# A nanobody interface with an archaeal NADH:flavin oxidoreductase

The surface covered by this nanobody was a patchwork of loops and helices, mixing aromatic, small polar and positively charged side chains. It belonged to the NADH:flavin oxidoreductase/NADH oxidase N-terminal domain-containing protein of a Euryarchaeota archaeon. All structures, gains, losses and neutral effects described here were computed rather than measured.

Target sequence: MEVHGAHSYLISQFLGLKTNRRKDEFGGSIENRFRFLREIILSIRKKTSDDFLVAVRISPKISTIGITIEDSLEVTKMLCEMDIDMFHLSCWDAFEELEGGKNLTKLFKPHVPQNIAYASTGAIWSTADANWLMDQGADFAGVARVAIAHPDWPQGLSEAEYSPKRPPFTRDELAAADLSPVFIDYMTMWKGFVED

Starting nanobody: DVQLVESGGGLVQPGGSLRLSCAYSGSTSGILLVDWYRQAPGKERELVAGISGLPFDGADSTNYADSVKGRFTISRDSAKNTVYLQMNSLKPEDTAVYYCNAVAAYYPDALEYWGQGTQVTVSS

A model of the two together, with the target as the first chain:
């Protein structure tokens, strides 16, 4: 099971200082804003066996809702002190250069202990992209948008030269990939995916 | 795109009341929060009041600047796609252009939108 704490969804909104304006124990400090996610993980562990795999996904930065890299590093430390099996860093663009020539995958790596699997993602489309991300210290490279637009991506990624068409996609192109009209409308809420 | 249109500004005497309205339209399904800001001449834009909804408590979460707490009330009418700012016991220092601001989901991030502003003048 993966707990989705990323992408401005509900858990992200609790983590975000702009979206979480609560005055109780679930708002204010980063520890308090993390409490919602903490309680979800504790509830899963209470209701599952010791061998049930728990992964947790977070966004490292969402400035418009008040998620900072600094706060996300603190969240990572707190998560990795809990009984989780995988930490998943959800970058929008894993290739983004930070100050000092670092990237987000490298920056978060020291806070993920060896007994916790480290997944990272963000703009992974080609085989070369995935290999680069592994070289940055991830144990796993995540794909999502390529799987939506190119349903044959598993066969493609077995090829060293695989580099499929990237966003934006027209509605006709997405319909040809067997996406429903309702799902295509949903994808318009995703930055740069559907061509207007 | 989300569009925000403020209304209800005007000239009022000290101690008076006004109700501002922010009507939002367009792609409104992803709205995460709506705020009122104000900017007096020569001053920085400041947060006045905000409203957001987190689904677990079933109620909107509100916050206020200390300077307006107890005098101003923010509320939402979701059926009308409108956020209101009820301003009571108005003071000359409340004189400003009042702006509506919304943050709406645009995954994996969010976008910020601003209205054109409405003038509030508190003067004897």
């Amino acid at each position: 099971m993966e707990v989705h704490g990323a992408h401005s969804y509900l858990i992200s909104q609790f983590l975000g200082l702009k979206t979480n304006r609560r005055k109780d124990e679930f708002g204010g400090s980063i520890e308090n804003r993390f409490r919602f996610l903490r309680e979800i993980i504790l509830s899963i562990r209470k209701k599952t066996s010791d061998d049930f795999l728990v992964a947790v996904r977070i966004s490292p930065k969402i400035s418009t809702i008040g998620i900072t890299i600094e706060d996300s590093l603190e969240v990572t430390k707190m998560l990795c002190e809990m009984d989780i099996d995988m930490f998943h860093l959800s970058c929008w663009d894993a290739f983004e250069e930070l100050e000092g020539g670092k990237n987000l995958t490298k920056l978060f790596k020291p806070h993920v202990p060896q007994n916790i699997a480290y997944a990272s993602t963000g703009a992974i489309w080609s085989t070369a992209d995935a290999n680069w991300l592994m070289d940055q210290g991830a144990d796993f490279a995540g794909v999502a948008r390529v799987a939506i637009a190119h349903p044959d991506w598993p066969q493609g990624l077995s090829e060293a030269e695989y580099s499929p068409k990237r966003p934006p996609f027209t509605r006709d192109e997405l319909a040809a990939a067997d996406l429903s009209p309702v799902f295509i409308d949903y994808m318009t809420m995703w930055k740069g995916f559907v061509e207007d | 795109d989300v569009q925000l249109v403020e209304s209800g500004g005007g000239l009022v005497q000290p101690g008076g009341s006004l109700r501002l309205s922010c009507a939002y339209s367009g792609s409104t399904s992803g709205i995460l929060l709506v705020d009122w800001y104000r900017q007096a001449p020569g001053k920085e834009r400041e947060l006045v009041a905000g409203i957001s909804g987190l689904p677990f408590d079933g109620a909107d979460s509100t916050n206020y600047a200390d300077s307006v707490k107890g005098r101003f009330t923010i509320s939402r009418d979701s059926a009308k796609n409108t956020v209101y700012l009820q301003m009571n016991s108005l003071k000359p220092e409340d004189t400003a252009v009042y702006y509506c601001n919304a943050v709406a989901a645009y995954y994996p991030d969010a976008l910020e939108y601003w209205g054109q502003g409405t003038q509030v003048t508190v003067s004897s």

Residues were numbered sequentially along each chain, without an antibody numbering scheme. Of the binder's complementarity-determining regions (CDRs), CDR1 initially met target Lys18, Thr19 and Arg21, CDR2 lay against target Gln13 and Phe14, and CDR3 reached the target segments around His7, Thr64, Trp92 and Met189. Each trial modified the best design so far, termed the parent.

## 1. Positions 105 and 107

Carrying alanine 105 to leucine and tyrosine 107 to histidine, the modelled complex appeared more stable than the parent. Binder Ala105 had only grazed target Met189, whereas leucine rested against target Gln13. Histidine gave up the tyrosine's backbone hydrogen bonds with target Met189 and Lys191, but bonded through its backbone to target Ser8 and met Trp92 and Trp190. The loop may have fitted better, although neither substitution was tested alone. Both were carried forward.

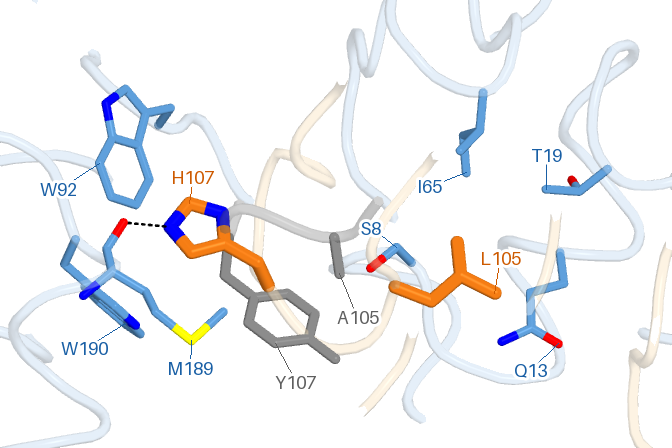
Tyrosine 107 to histidine and alanine 105 to leucine, with old side chains gray, new ones orange and target residues, including Ser8, Gln13 and Trp190, blue. Here and below, any dashes link polar atoms that lie close in one sampled model; the text counts only contacts that most of the models share.

## 2. Positions 108 and 111

With proline 108 to isoleucine and leucine 111 to glutamate, predicted recognition of the target was intact. Isoleucine kept the proline's contact with target Trp92 but not His7 or Trp190, and glutamate abandoned target Met189. A new contact between binder Leu32 and target Thr19 may have partly compensated. The parent was retained.

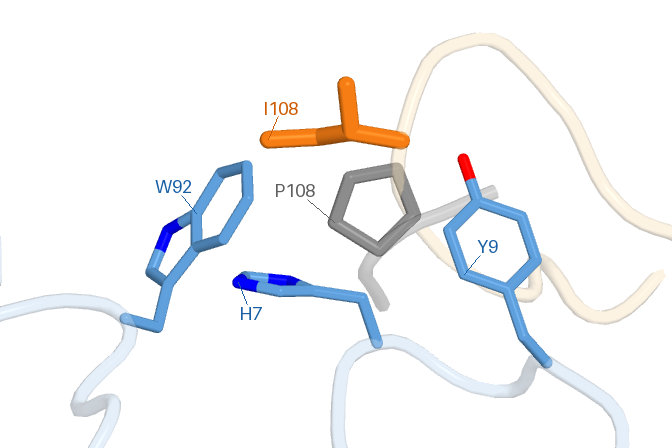
Proline 108 to isoleucine near target His7, Tyr9 and Trp92, with the old binder superimposed on the new pose.

## 3. Positions 35, 106 and 111

For aspartate 35 to leucine, tyrosine 106 to leucine and leucine 111 to alanine, the computed binding outlook was strongly negative. In the parent, binder Asp35 formed a salt bridge with target Arg21, while binder Tyr106 and Leu111 touched target Tyr9 and Met189, respectively. The variant could not be placed reliably, possibly because leucine could not supply the charge pair, and was discarded.

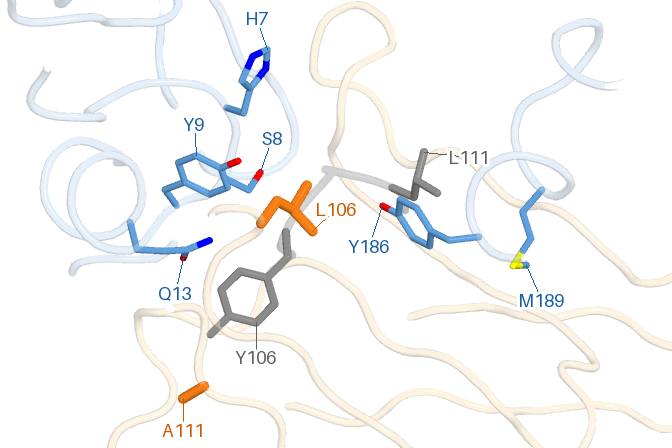
Tyrosine 106 to leucine and leucine 111 to alanine, with target Tyr9, Tyr186 and Met189.

## 4. Positions 56 and 103

Carrying phenylalanine 56 to leucine and valine 103 to isoleucine, the modelled complex appeared about as stable as the parent. Leucine preserved the contacts with target Phe14 and Arg22, and isoleucine settled against target Lys18, which valine had merely brushed. Binder Glu112 lost contact with target Thr64. These hydrophobic exchanges seemed to alter little overall, and neither was adopted here.

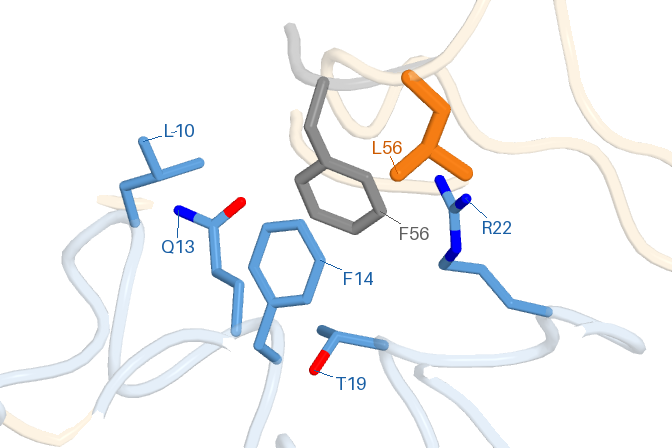
Phenylalanine 56 to leucine beside target Phe14 and Arg22.

## 5. Positions 30, 52 and 103

With glycine 30 to asparagine, serine 52 to threonine and valine 103 to isoleucine, predicted recognition was better. From previously unengaged positions, asparagine reached target Met189 and threonine lightly touched target Thr19 and Arg21. Isoleucine lay against target Lys18 and Thr64. The added packing may have outweighed a lost hydrogen bond from binder Asn101 to target Lys18, although no single substitution could be credited. This variant became the parent.

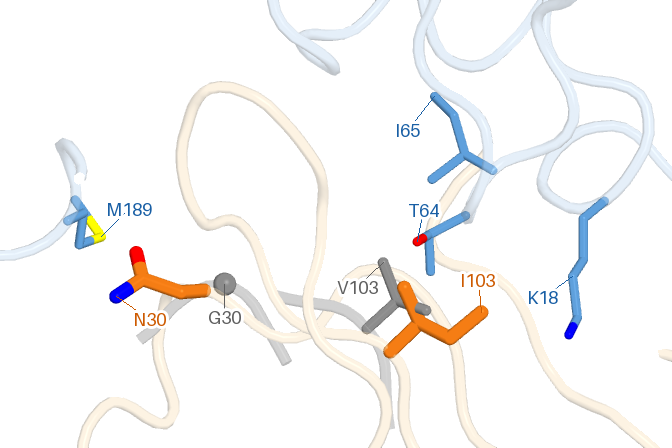
Valine 103 to isoleucine and glycine 30 to asparagine, with target Lys18, Thr64 and Met189.

## 6. Positions 50 and 106

For glycine 50 to alanine and tyrosine 106 to arginine, the expected effect on binding was negative. Alanine pressed more closely on target Arg21, which lost its hydrogen bond from binder Asn63. The new arginine kept the tyrosine's contact with target Met189 but not Lys191, perhaps because the positive charges repelled each other. Neither substitution was kept.

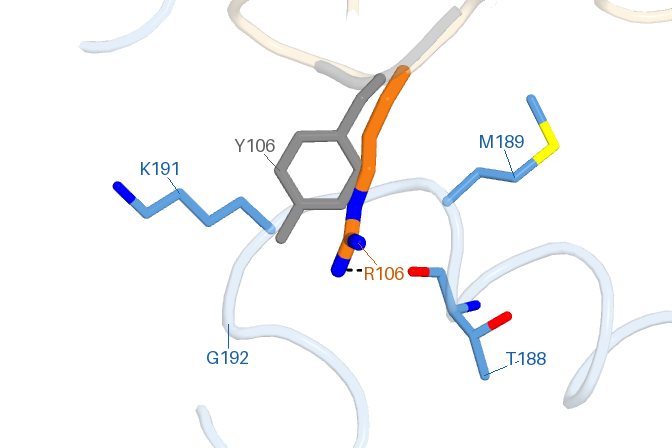
Tyrosine 106 to arginine near target Met189 and Lys191.

## 7. Positions 30 and 53

Carrying asparagine 30 to methionine and glycine 53 to serine, the modelled complex appeared less stable than the parent. Methionine lost the asparagine's contact with target Met189, serine only skimmed target Gln13, and binder Leu105 left target Tyr9. CDR3 also gained hydrogen bonds, however, so the contacts did not fully explain the decline. The parent stood.

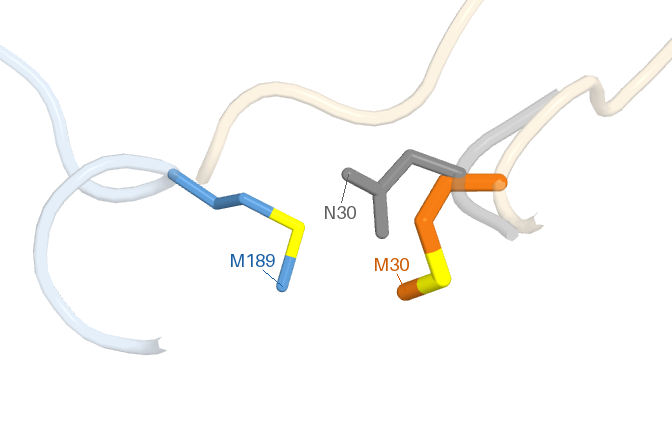
Asparagine 30 to methionine, with target Met189.

## 8. Positions 33, 105 and 108

With leucine 33 to phenylalanine, leucine 105 to glycine and proline 108 to lysine, predicted recognition was far poorer. Phenylalanine retained target Lys18 and Thr19 and added Arg21, but glycine surrendered nearly all the leucine's packing against target Ser8, Tyr9 and Met189. Lysine kept target Trp92 while losing the like-charged Lys191. Introducing glycine and removing proline may also have loosened CDR3. The variant was set aside.

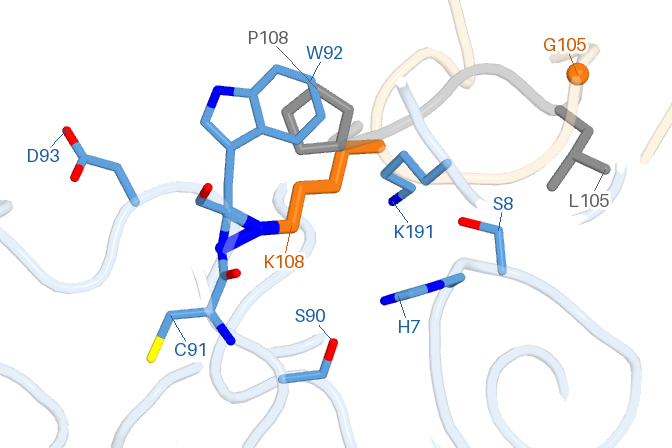
Proline 108 to lysine and leucine 105 to glycine, with target Ser8, Trp92 and Lys191.

## 9. Positions 33, 35 and 52

For leucine 33 to glutamate, aspartate 35 to asparagine and threonine 52 to valine, the computed binding outlook was sharply negative. No dependable binding arrangement emerged. Asparagine resembled aspartate in size but lacked the charge to pair with target Arg21, and glutamate may have poorly replaced the leucine's nonpolar packing against target Lys18 and Thr19. The parent was kept.

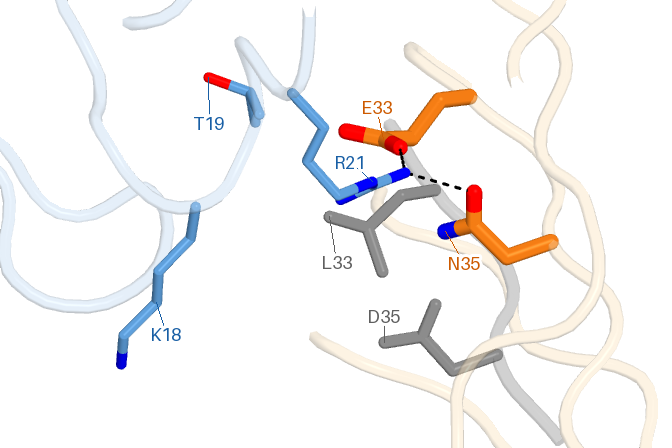
Leucine 33 to glutamate and aspartate 35 to asparagine, with target Lys18, Thr19 and Arg21.

## 10. Positions 35 and 109

Carrying aspartate 35 to serine and aspartate 109 to glutamate, the complex was predicted to be far less stable than the parent, and its geometry was uncertain. Binder Asp109 had nestled against target Ile62, Ser63 and Thr64, hydrogen bonding to the latter two. The longer glutamate might have fitted poorly there, but losing the salt bridge to target Arg21 could equally have been responsible. Both substitutions were dropped.

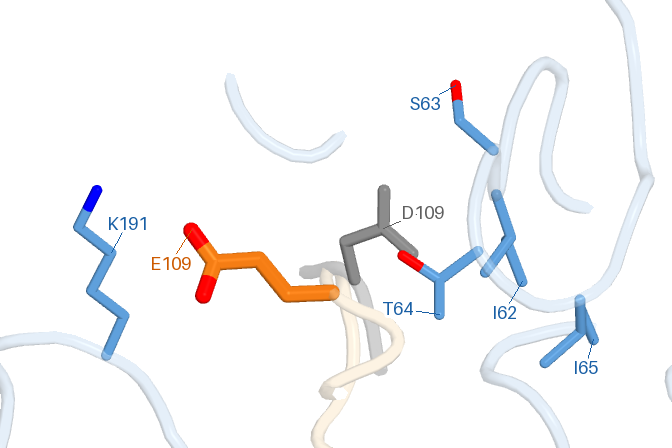
Aspartate 109 to glutamate near target Ile62, Ser63 and Thr64, with the variant superimposed on the parent's pose.

## 11. Positions 50 and 59

With glycine 50 to tyrosine and alanine 59 to tyrosine, predicted recognition was poorer. Binder position 59 made no lasting contact before or after. Binder Tyr50 leaned on target Arg21, whose hydrogen bond from binder Asn63 disappeared, as it had with alanine. This repetition suggested that side chains at position 50 disturbed that bond. The parent remained.

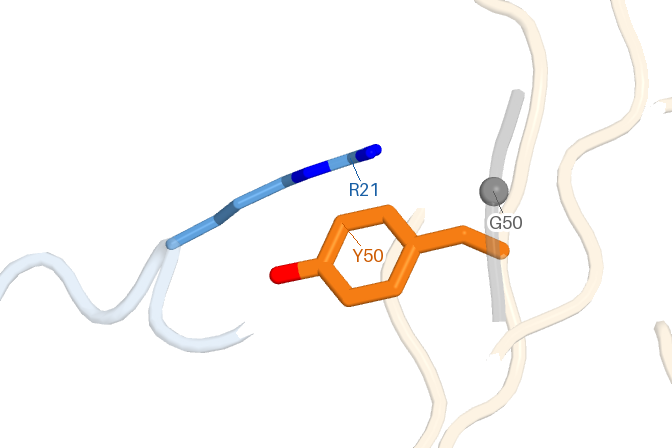
Glycine 50 to tyrosine beside target Arg21.

## 12. Positions 55 and 56

For proline 55 to glycine and phenylalanine 56 to isoleucine, the computed binding outlook was positive. The proline had made no persistent contact, while the phenylalanine had lain against target Phe14, Arg22, Phe26 and Phe36. Both replacements only grazed target Arg22, so the contacts did not explain the gain, although glycine may have let CDR2 relax. Both were carried forward.

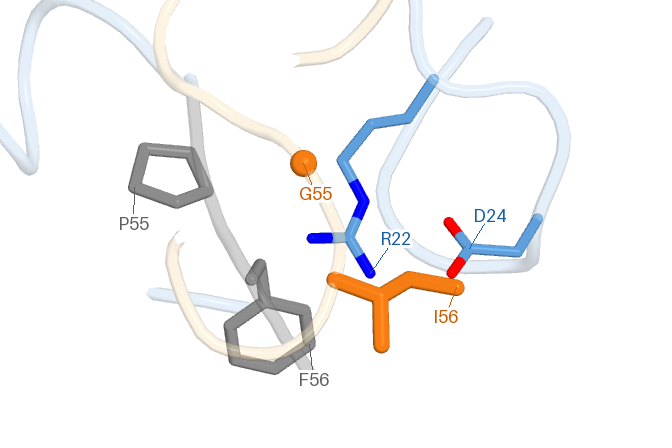
Phenylalanine 56 to isoleucine and proline 55 to glycine near target Arg22 and Asp24, with the old binder superimposed on the new pose.

## 13. Positions 35, 55 and 109

Carrying aspartate 35 to histidine, glycine 55 to tyrosine and aspartate 109 to glycine, the modelled complex appeared far less stable than the parent. The carboxylates that had engaged target Arg21 and the target segment around Thr64 were both gone, which plausibly explained why the binder found no reliable placement. The tyrosine's effect could not be separated, and the variant was discarded.

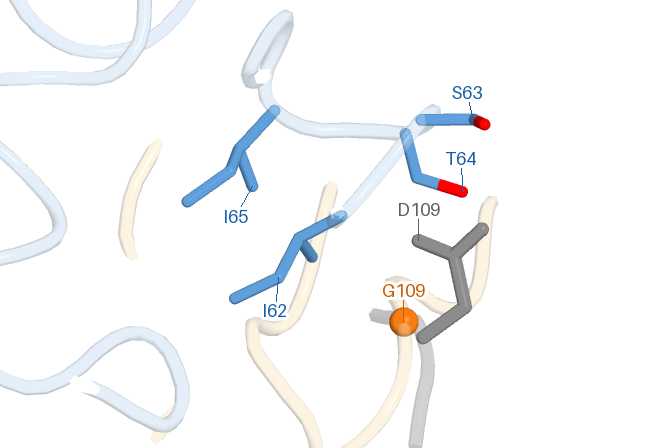
Aspartate 109 to glycine near target Ser63 and Thr64, with the variant superimposed on the parent's pose.

## 14. Positions 54, 108 and 110

With leucine 54 to glutamate, proline 108 to leucine and alanine 110 to tryptophan, predicted recognition was much poorer. Glutamate lost the leucine's packing against target Gln13, Phe14 and Asn20 and its backbone hydrogen bond to target Arg22. Binder residue 108 moved from target Trp92 and Lys191 to Tyr9. Tryptophan made broad new contacts but lost the alanine's backbone bond to target Thr64, and its bulk may have caused the accompanying shift in pose. The parent was retained.

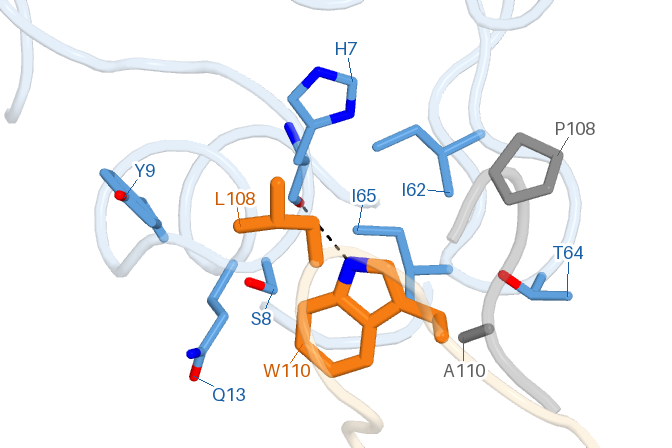
Alanine 110 to tryptophan and proline 108 to leucine, with target His7, Tyr9 and Thr64.

## 15. Positions 54 and 106

For leucine 54 to aspartate and tyrosine 106 to isoleucine, the expected effect on binding was strongly negative. Aspartate left the patch around target Phe14 and scarcely reached Leu10, again suggesting that a carboxylate suited this site poorly. Isoleucine lost target Lys191 and only brushed Met189, while neighbouring CDR3 residues also shed contacts. Neither substitution was kept.

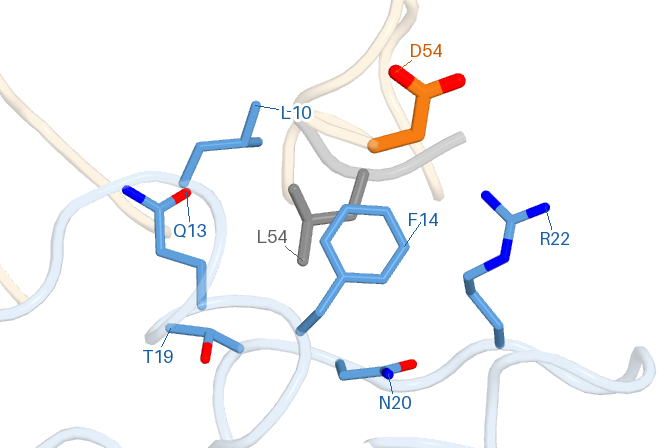
Leucine 54 to aspartate, with target Leu10, Gln13, Phe14 and Asn20.

## The resulting design and the target's preferences

The best design came from trial 12 and was predicted to bind far better than the starting nanobody, with moderate confidence in its interface. It had acquired Asn30, Thr52, Gly55, Ile56, Ile103, Leu105 and His107.

Final nanobody: DVQLVESGGGLVQPGGSLRLSCAYSGSTSNILLVDWYRQAPGKERELVAGITGLGIDGADSTNYADSVKGRFTISRDSAKNTVYLQMNSLKPEDTAVYYCNAIALYHPDALEYWGQGTQVTVSS

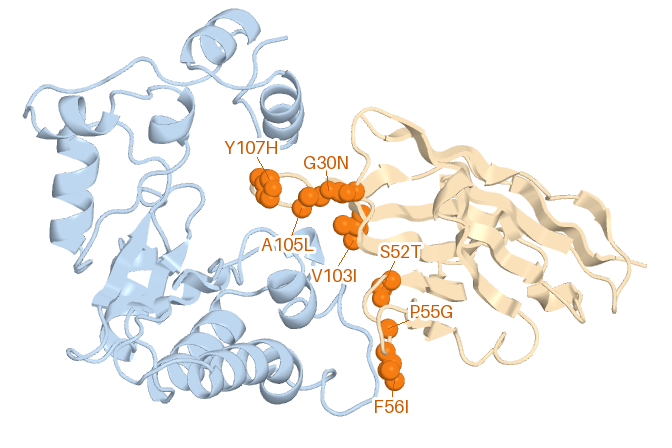
The whole final complex, with the target pale blue, the binder pale orange and side chains differing from the start as orange spheres.

The predictions favored a binder that met target Arg21 with a negative charge from Asp35 and a hydrogen bond from Asn63, leaving room with Gly50. They also favored hydrophobic packing, from binder Leu33 against target Lys18 and Thr19 and from binder Leu54 against target Phe14. In the binder's CDR3, the preferred arrangement combined aliphatic Ile103 and Leu105, aromatic Tyr106 and rigid Pro108. Binder His107 hydrogen bonded to target Tyr9 and the backbone of Met189 and Lys191, while the binder's short Asp109 and small Ala110 held target Thr64.

The predictions disfavored replacing binder Asp35, making position 54 acidic, enlarging positions 50 or 110, or stripping the side chain from position 105. Because substitutions always came in groups, these preferences remained inferences, best supported at binder positions 35, 50 and 54, where different replacements accompanied the same outcome.